# Side-chain preferences of a nanobody against an iron-containing redox enzyme family protein

A phenylalanine projects from a helix of the target, an iron-containing redox enzyme family protein from Alphaproteobacteria, beside a patch rich in methionine. This largely nonpolar surface is the site examined here with a nanobody binder. Every structure and every effect on binding described below comes from computation, not measurement.

Target sequence: MIPSFLVLLHQIMRASLPVMEAAVRRCEAIGDADPVCAPLAAYLAHHIDEERDHDVWALEDLEAAGFDPKIAIRQVPPPSVARLAGAQRYWVEHHHPVMLLGCIMVLESFPPSEEIIDQMRDRSGLPEESFRTFRLHGALDPQHSADLFDCIDRLPLTPYDVDMIATSMIASMESLTECIGALRPIDWQTRRAA

Starting nanobody: EVQLVESGGGLVQAGGSLRLFCAASGFTVSNDVMAWLRQAPGKRREWVALISGKGTTYYADSVKDRFTISRDNAKNTVSLQMNSLKPEDTAIYFCARFGSLGDYLWGQGTQVTVSS

Predicted complex (target, then binder):
């Protein structure tokens, strides 16, 4: 199941950058009309820079595990992945870009904790190099967590903004749970297995 | 094993108080965003309270000034003090953490029933 999990991670991360870029454009369009937008855009621009190429890193982890990344790229994202990313695109474009913070809170927690990653490695027998993307996005990146929580604490959020963020958060938690529950083995026609 | 386990639910009369606990195992609650959610039968899940990694608290309007979320790092728990309870507060209450996967996004929940 670890290869399927890396494919899921790749599918989610490749959608994340375009949604964040859309949210920055929406913040710029709203402008000074909402005091949340300028600091939100600054956070997102920084986060975009840090998230660049992480979808490719998941493919590199697959290759290190002996699986063909071309097969991974061809996997059709399941409906749960489309709901996760699609809801965020809808809210960013058609309501308010601050809602993306709810999803980011969930996604920054998406990779398993350090203890779970160790268990996954030990049970799978896969090389440590296959877990690099998990460890980067997991509990070992306190700077990402600190930046996100500092943003939330410093934004001039109204009660309406908090309700919007929480709505997005709950939906993202539900969709991510569905993503994980829908994981199934992939048919790797041309494995790099030793 | 990573788990969140809610406890402290029960039956209470309107105007009463109840304290919910969320015990974490397999990880620590310090520095994470922790939340309480609730779901009444036939209704959508809604948020109740959040506590940020730095301790800033946020509350839904329906519970503000009646509920208090707090974190106890020494006991590795998050709690929800619920005062002035109303029948509308009847729900299953879930603890949620941002920082783990799958079934660990929220626990199994604890039932709170408020009778008039």
């Amino acid at each position: 199941m670890i290869p399927s999990f890396l494919v899921l991670l790749h599918q989610i991360m490749r959608a994340s950058l375009p949604v964040m870029e859309a949210a920055v454009r929406r913040c710029e369009a709203i402008g000074d009309a909402d005091p949340v937008c300028a600091p939100l855009a600054a956070y997102l621009a920084h986060h975009i820079d840090e998230e660049r190429d992480h979808d490719v890193w998941a493919l590199e982890d697959l290759e290190a595990a002996g699986f063909d990344p071309k097969i991974a790229i061809r996997q059709v994202p399941p409906p749960s992945v489309a709901r996760l990313a699609g809801a965020q695109r809808y809210w960013v474009e058609h309501h308010h870009p601050v809602m993306l913070l709810g999803c980011i809170m969930v996604l920054e927690s998406f990779p398993p904790s350090e203890e779970i990653i160790d268990q996954m490695r030990d049970r799978s027998g896969l090389p440590e190099e296959s877990f690099r993307t998990f460890r980067l996005h997991g509990a070992l990146d306190p700077q990402h967590s600190a930046d996100l929580f500092d943003c939330i604490d410093r934004l001039p959020l109204t009660p309406y903004d908090v309700d919007m963020i929480a709505t997005s958060m709950i939906a993202s938690m539900e969709s991510l749970t569905e993503c994980i529950g829908a994981l199934r083995p992939i048919d790797w026609q041309t494995r790099r297995a030793a | 094993e990573v788990q969140l386990v809610e406890s402290g639910g029960g039956l209470v009369q309107a105007g009463g108080s109840l304290r919910l606990f969320c015990a974490a195992s397999g990880f620590t609650v310090s520095n994470d965003v922790m939340a309480w959610l609730r779901q009444a039968p036939g209704k959508r899940r809604e948020w109740v309270a959040l506590i940020s990694g730095k301790g800033t608290t946020y509350y839904a309007d329906s519970v503000k000034d009646r509920f208090t979320i707090s974190r106890d790092n020494a006991k590795n728990t998050v709690s929800l003090q619920m005062n002035s309870l109303k029948p509308e507060d009847t729900a299953i209450y879930f603890c949620a953490r941002f920082g783990s996967l799958g079934d660990y996004l929220w626990g199994q929940g604890t039932q709170v029933t408020v009778s008039s």

Numbering is sequential along each chain and follows no antibody scheme. Initially, binder V33 in CDR1 touches that phenylalanine, target F149, together with M105. In CDR3, F98 lies against target M105, M169 and M173, and the G99 backbone hydrogen-bonds to target S109. In CDR2, S52 hydrogen-bonds to target D153 and Y58 meets V162. Framework residues L37, W47 and W106 cover the target helix from V162 to M173.

Each variant is compared with the baseline, the best design up to that point. All edits are in the binder.

## 1. N31M and G102L

N31M in CDR1 and G102L in CDR3 give a predicted gain. Neither side chain explains it directly: position 31 only grazes target F149 before and after, and position 102 has no stable partner. The pose shifts, bringing binder L101 onto target L176 and drawing V33 off M105. Both edits enter the baseline.

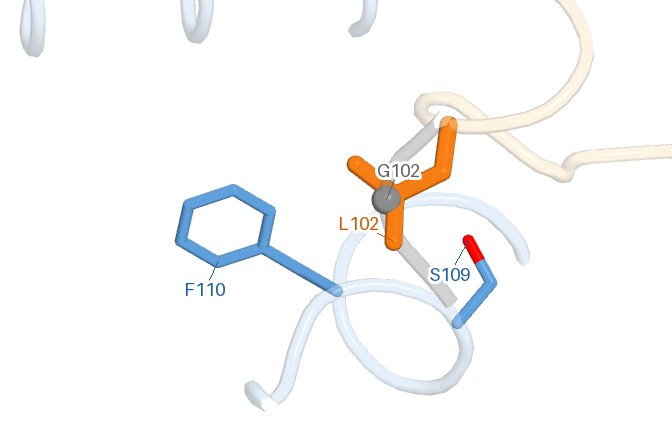
G102L near target S109 and F110, with the old side chain gray, the new one orange and target residues blue. Here and below, any dashes link polar atoms that lie close in one sampled model; only those that persist from model to model count as bonds in the text.

## 2. L50M, G99D and S100A

Combining L50M in CDR2 with G99D and S100A in CDR3 produces a large predicted loss. No reliable pose emerges. Binder L50 and S100 make only marginal baseline contacts, whereas G99 bonds through its backbone to target S109. A carboxylate so near the methionine patch may be costly, though its effect is not isolated. The baseline stands.

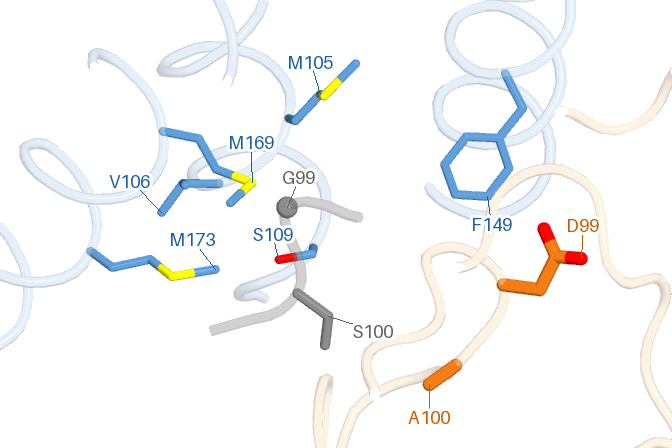
G99D and S100A overlaid on the earlier pose, near target M105, S109 and F149.

## 3. V33L and T56I

With V33L in CDR1 and T56I in CDR2, predicted affinity is lower. The longer L33 keeps target F149 and trades I152 for M105, while I56 reaches target D153, which threonine did not. However, the hydrogen bonds from binder S52 to D153 and from G99 to S109 disappear, perhaps outweighing the added packing. The variant is set aside.

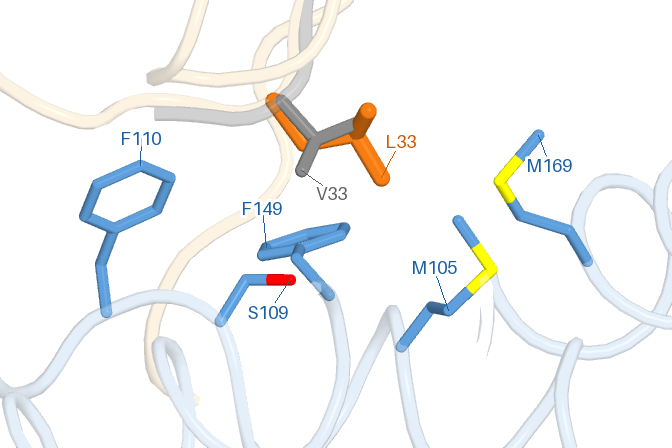
V33L among target M105, F110 and F149.

## 4. D32Y and L101Y

D32Y in CDR1 and L101Y in CDR3 are expected to reduce affinity sharply. Binder residue 32 moves from target F149 to F110. Y101 abandons the leucine's contacts with target F110, M173 and L176 for F5, L9 and L107, and neither it nor G99 retains a backbone bond to S109. The bulky rings seem to pull the loops out of place, and neither is kept.

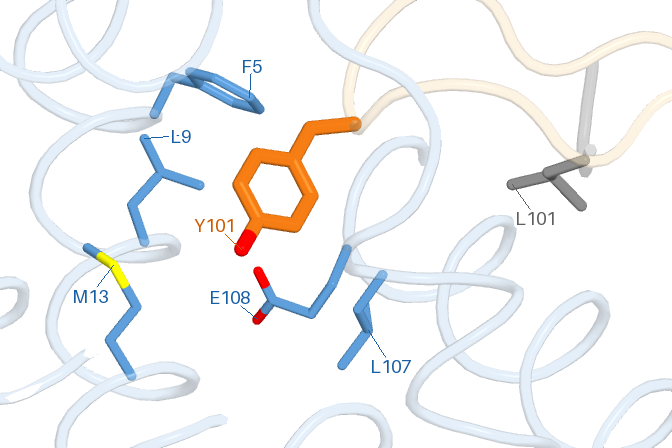
L101Y beside target F5, L9 and L107.

## 5. S52T, G53Y and G99L

A large predicted loss follows S52T and G53Y in CDR2 with G99L in CDR3. The variant cannot be placed with confidence. All the replaced residues are small and hydrogen-bond to the target, S52 and G53 to D153 and G99 to S109, so added bulk may obstruct these close approaches. The baseline is unchanged.

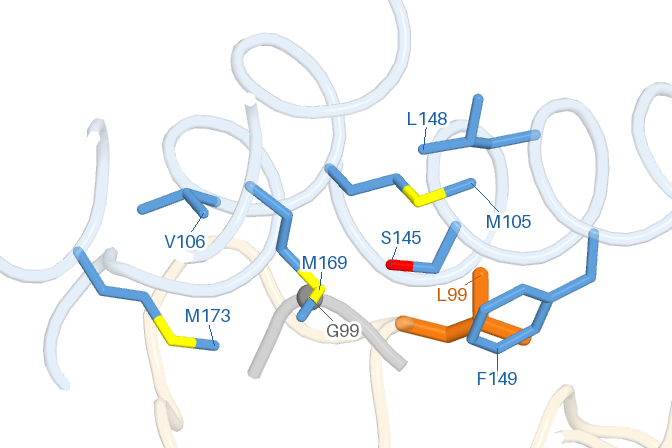
G99L overlaid on the earlier pose, near target M105, L148 and F149.

## 6. V33L, T56I and L101G

V33L and T56I, now joined by L101G, are expected to enhance affinity. As in variant 3, L33 meets target M105 and F149, and I56 meets D153. The reversal therefore traces to L101G in this background, even though glycine surrenders the leucine's packing and only brushes target P111.

A more flexible CDR3 may let the binder settle differently. In the shifted pose, binder L37 and L105 reach target M173 as Y104 leaves it, and S100 reaches target D141, while the salt bridge from binder R44 to E174 is lost. This variant becomes the baseline.

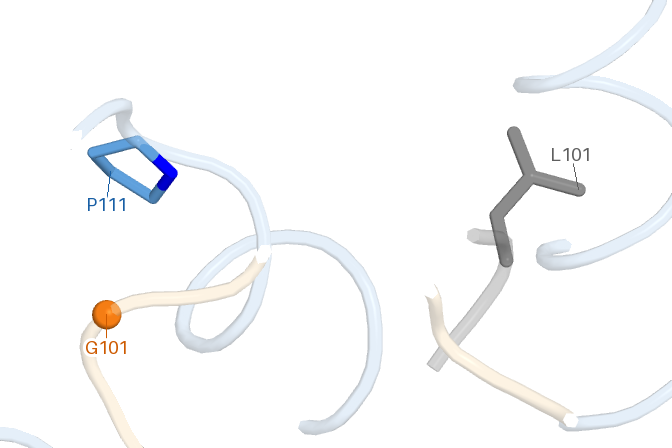
L101G next to target P111.

## 7. S52N, F98V and G99D

Predicted affinity falls with S52N, F98V and G99D. Binder N52 exchanges the hydrogen bond to target D153 for contact with F149. V98 keeps the methionines and V106 but no longer reaches F149, and D99 touches target S109 without the backbone bond. The pose shifts, and binder L37, I56 and S100 also lose contacts. Any of these changes could contribute, and the edits are dropped.

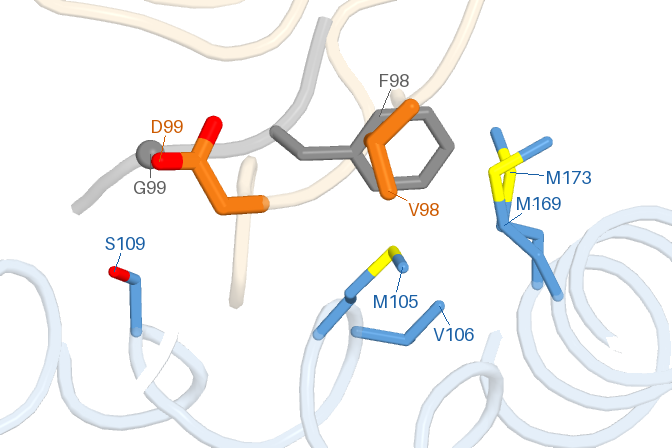
F98V and G99D near target M105, S109, M169 and M173.

## 8. L33I and Y58F

The pair L33I and Y58F brings a large predicted loss. The contacts offer little explanation: I33 keeps target M105 and F149 and adds I152, while F58 stays on V162, although binder W47 leaves target D163. Isoleucine's branching or the missing tyrosine hydroxyl may matter despite the chemical similarity. Neither edit is retained.

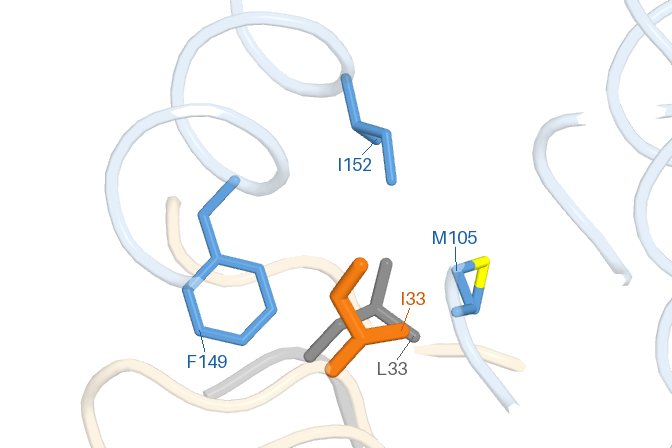
L33I against target M105, F149 and I152.

## 9. F98I and G99M

For F98I with G99M, predicted affinity is much lower. Binder I98 holds the target methionines but releases V106 and F149, suggesting that it cannot span the patch as a ring does. M99 packs against target M105, E108, S145 and L148, yet loses the backbone bond to S109. The extra packing apparently does not compensate, and the baseline remains.

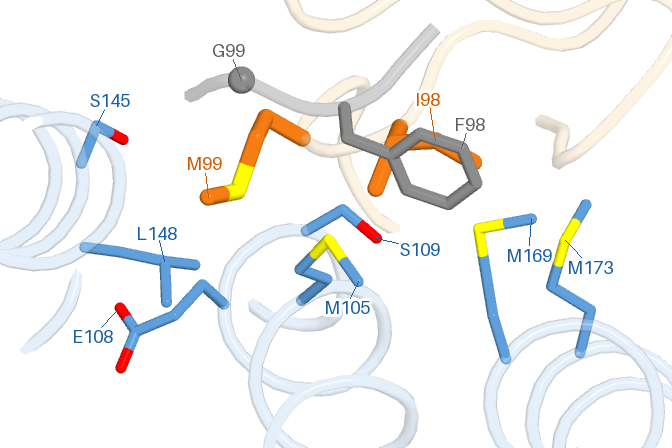
F98I and G99M near target M105, E108, L148 and M169.

## 10. I56V, F98N and L105G

I56V, F98N and L105G, the last in CDR3, together cause a large predicted loss. Binder V56 preserves contact with target D153. N98 hydrogen-bonds to the backbone of target M105 and V106 but gives up F149, M169 and M173, and G105 scarcely reaches M173. The pose shifts and the G99 bond breaks. Polar bonds seem a poor substitute for nonpolar cover here, and the variant is discarded.

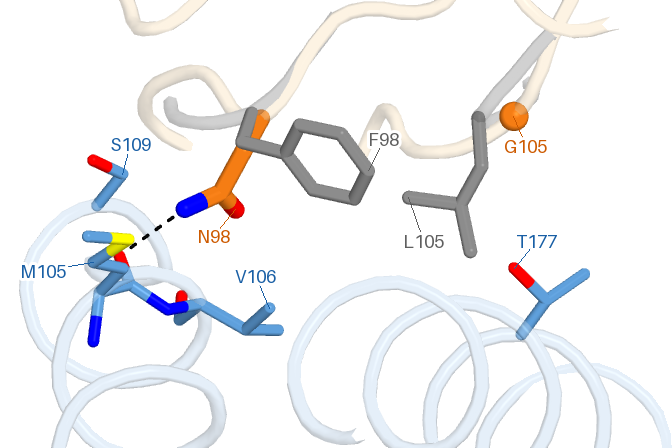
F98N and L105G near target M105, V106 and T177.

## 11. S100R and L102G

S100R and L102G, both in CDR3, yield a predicted gain. Binder residue 100 moves from target D141 to S145, where arginine packs without an evident salt bridge. The restored G102 swaps leucine's contact with target S109 for a backbone-to-backbone hydrogen bond with P111, plausibly because glycine lets the loop approach closely. Framework R45 also reaches target I170. Both edits are carried forward, with their separate contributions unknown.

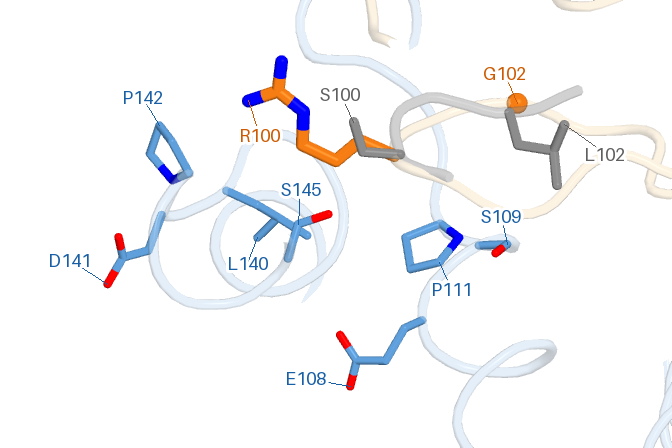
S100R and L102G near target P111, D141 and S145.

## 12. L33H, G99M and G102I

L33H, G99M and G102I are expected to reduce affinity greatly. The more polar H33 keeps target F149 but loses M105, and I102 forfeits the P111 bond to touch target F5. Binder S52 also loses its bond to D153. M99 retains the S109 bond this time, so that bond alone does not secure a favorable prediction. The baseline holds.

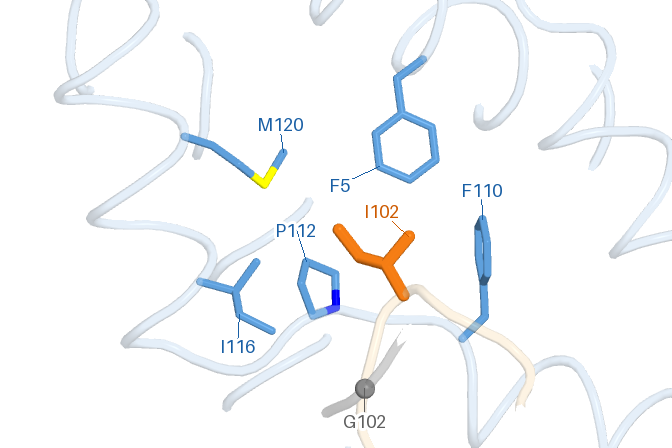
G102I near target F5, F110 and P112.

## 13. L33V and F98K

With L33V and F98K, the predicted loss is large. No dependable pose is found. Both original binder residues contact target M105 and F149. Valine is accommodated at position 33 in earlier designs, so suspicion falls on lysine, whose charge would face a nonpolar patch. Neither edit is adopted.

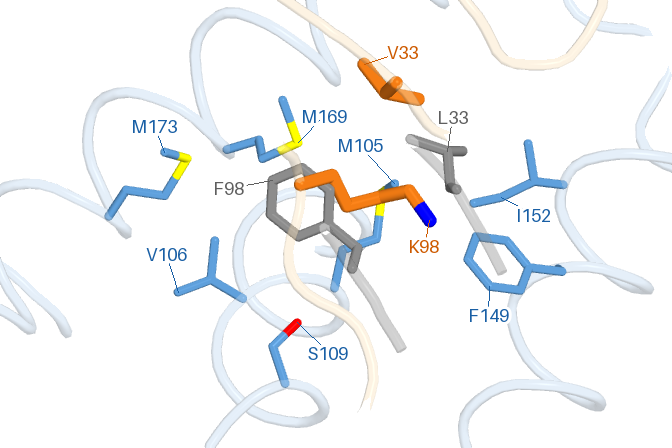
F98K and L33V near target M105, F149 and M169.

## 14. F98R and R100S

Predicted affinity drops steeply with F98R and R100S. The pose is again too uncertain to interpret. Serine at binder position 100 belongs to earlier baselines, making the charged replacement of F98 the likelier main cause, although the R100 contact with target S145 may also be missed. The baseline is kept.

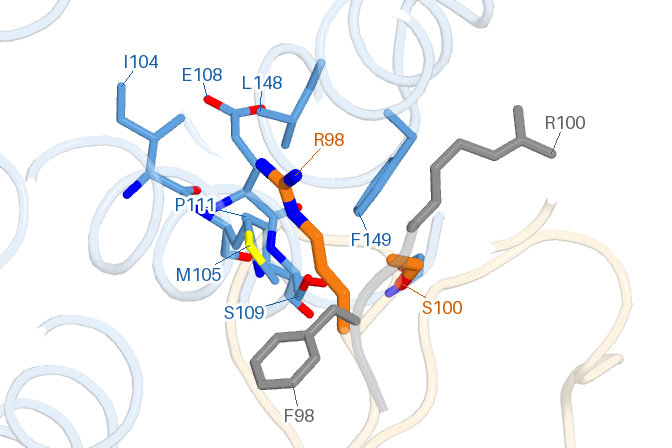
F98R and R100S overlaid on the earlier pose, near target M105, E108 and F149.

## 15. S52Y, A96Y and R97N

S52Y, with A96Y and R97N in CDR3, results in a large predicted loss. The binder takes a different pose, in which Y52 leaves target D153 for M105, F149, I152 and M169, much of the surface that F98 covers in the baseline. Y96 bonds to target T177, where alanine only skimmed M173, and N97 lacks even arginine's slight contact with S109. The new contacts appear to come at the expense of a better arrangement, and the edits go no further.

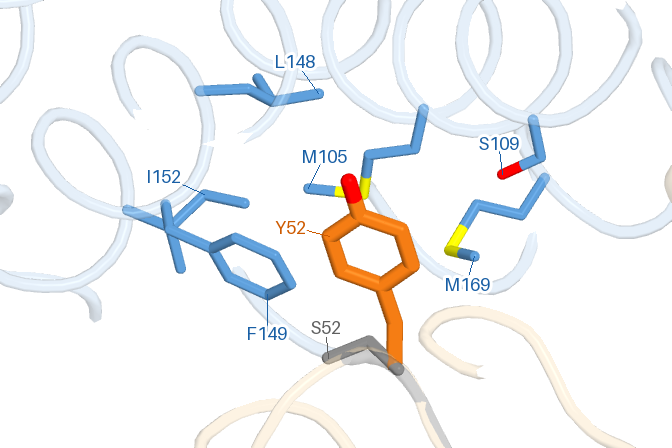
S52Y among target M105, F149, I152 and M169.

## 16. D32E and Y58L

D32E and Y58L are expected to reduce affinity substantially. The complex has no trustworthy pose. In the baseline, binder D32 hydrogen-bonds to target S145 and rests on F149, while Y58 covers V162. A longer acid could misplace the bond, and leucine lacks the ring's flat face. Both edits are left out.

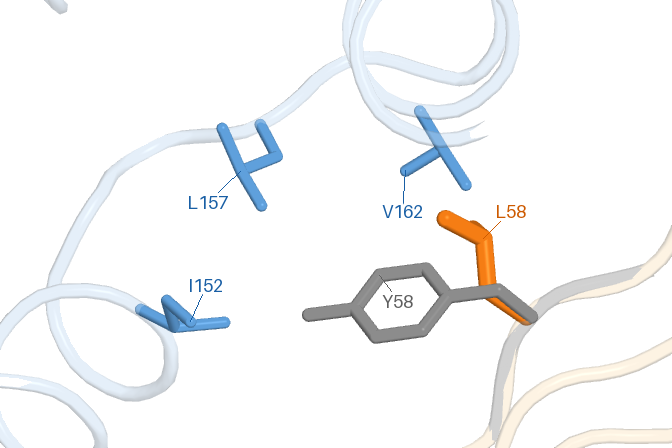
Y58L overlaid on the earlier pose, near target I152, L157 and V162.

## 17. L33W and I56L

L33W and I56L leave predicted affinity essentially unchanged. Binder W33 keeps target M105 and exchanges F149 for V162, I165, A166 and M169, while L56 moves from D153 to P159 and V162. As the pose shifts, binder W47 leaves V162 for I170 and M173, and L37 and R45 lose I170. Gains and losses seem to balance, so the baseline is retained.

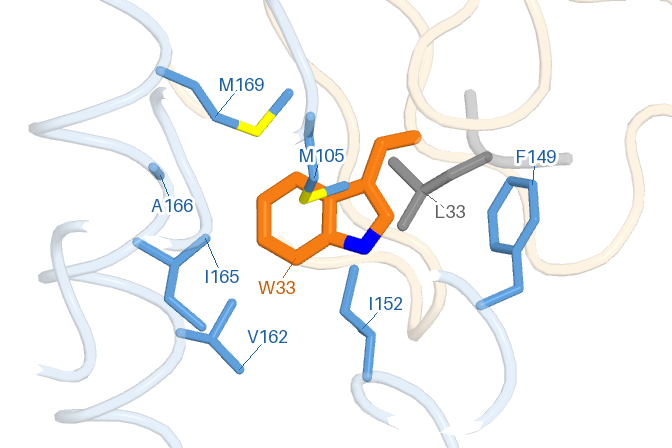
L33W among target M105, V162, I165 and M169.

## What the target favors

Variant 11 is the best design overall, with a confidently modelled interface and much higher predicted affinity than the starting nanobody. It carries N31M, V33L, T56I, S100R and L101G, with position 102 back at glycine.

Final nanobody: EVQLVESGGGLVQAGGSLRLFCAASGFTVSMDLMAWLRQAPGKRREWVALISGKGITYYADSVKDRFTISRDNAKNTVSLQMNSLKPEDTAIYFCARFGRGGDYLWGQGTQVTVSS

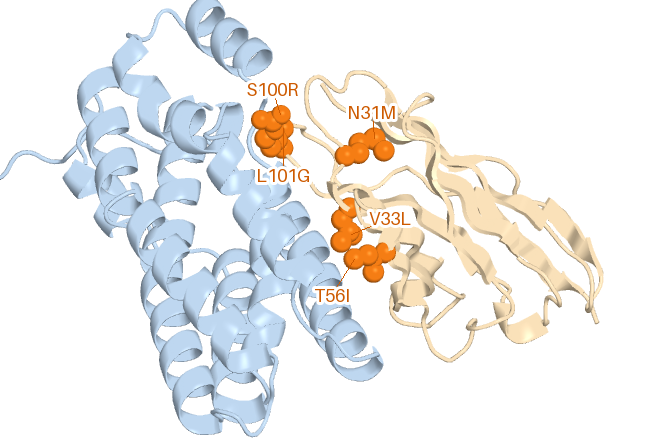
The final complex, with the target pale blue, the binder pale orange and side chains differing from the start as orange spheres.

The predictions favor nonpolar cover at the center of the site. Binder F98 spans target M105, V106, F149, M169 and M173, supported by leucine at position 33, where tryptophan is tolerated alongside I56L. Binder L37, R45, W47, Y58, L105 and W106 line the helix from target V162 to E174.

Around this core, the predictions favor short polar residues and glycines. Binder D32 and S52 hydrogen-bond to target S145 and D153, while the backbones of G99 and G102 bond to S109 and P111. Glycine also suits position 101 when L33 and I56 are present. At the rim, binder K54 forms a salt bridge with target D150, I56 rests on D153 and R100 on S145.

The changes to avoid are smaller or charged side chains at binder position 98, added bulk at 52 or 99, and replacement of D32 or Y58. Every variant containing one shows a predicted loss, although each also carries other edits. Additional packing is not reliably favored, particularly when it displaces the hydrogen bonds around the core.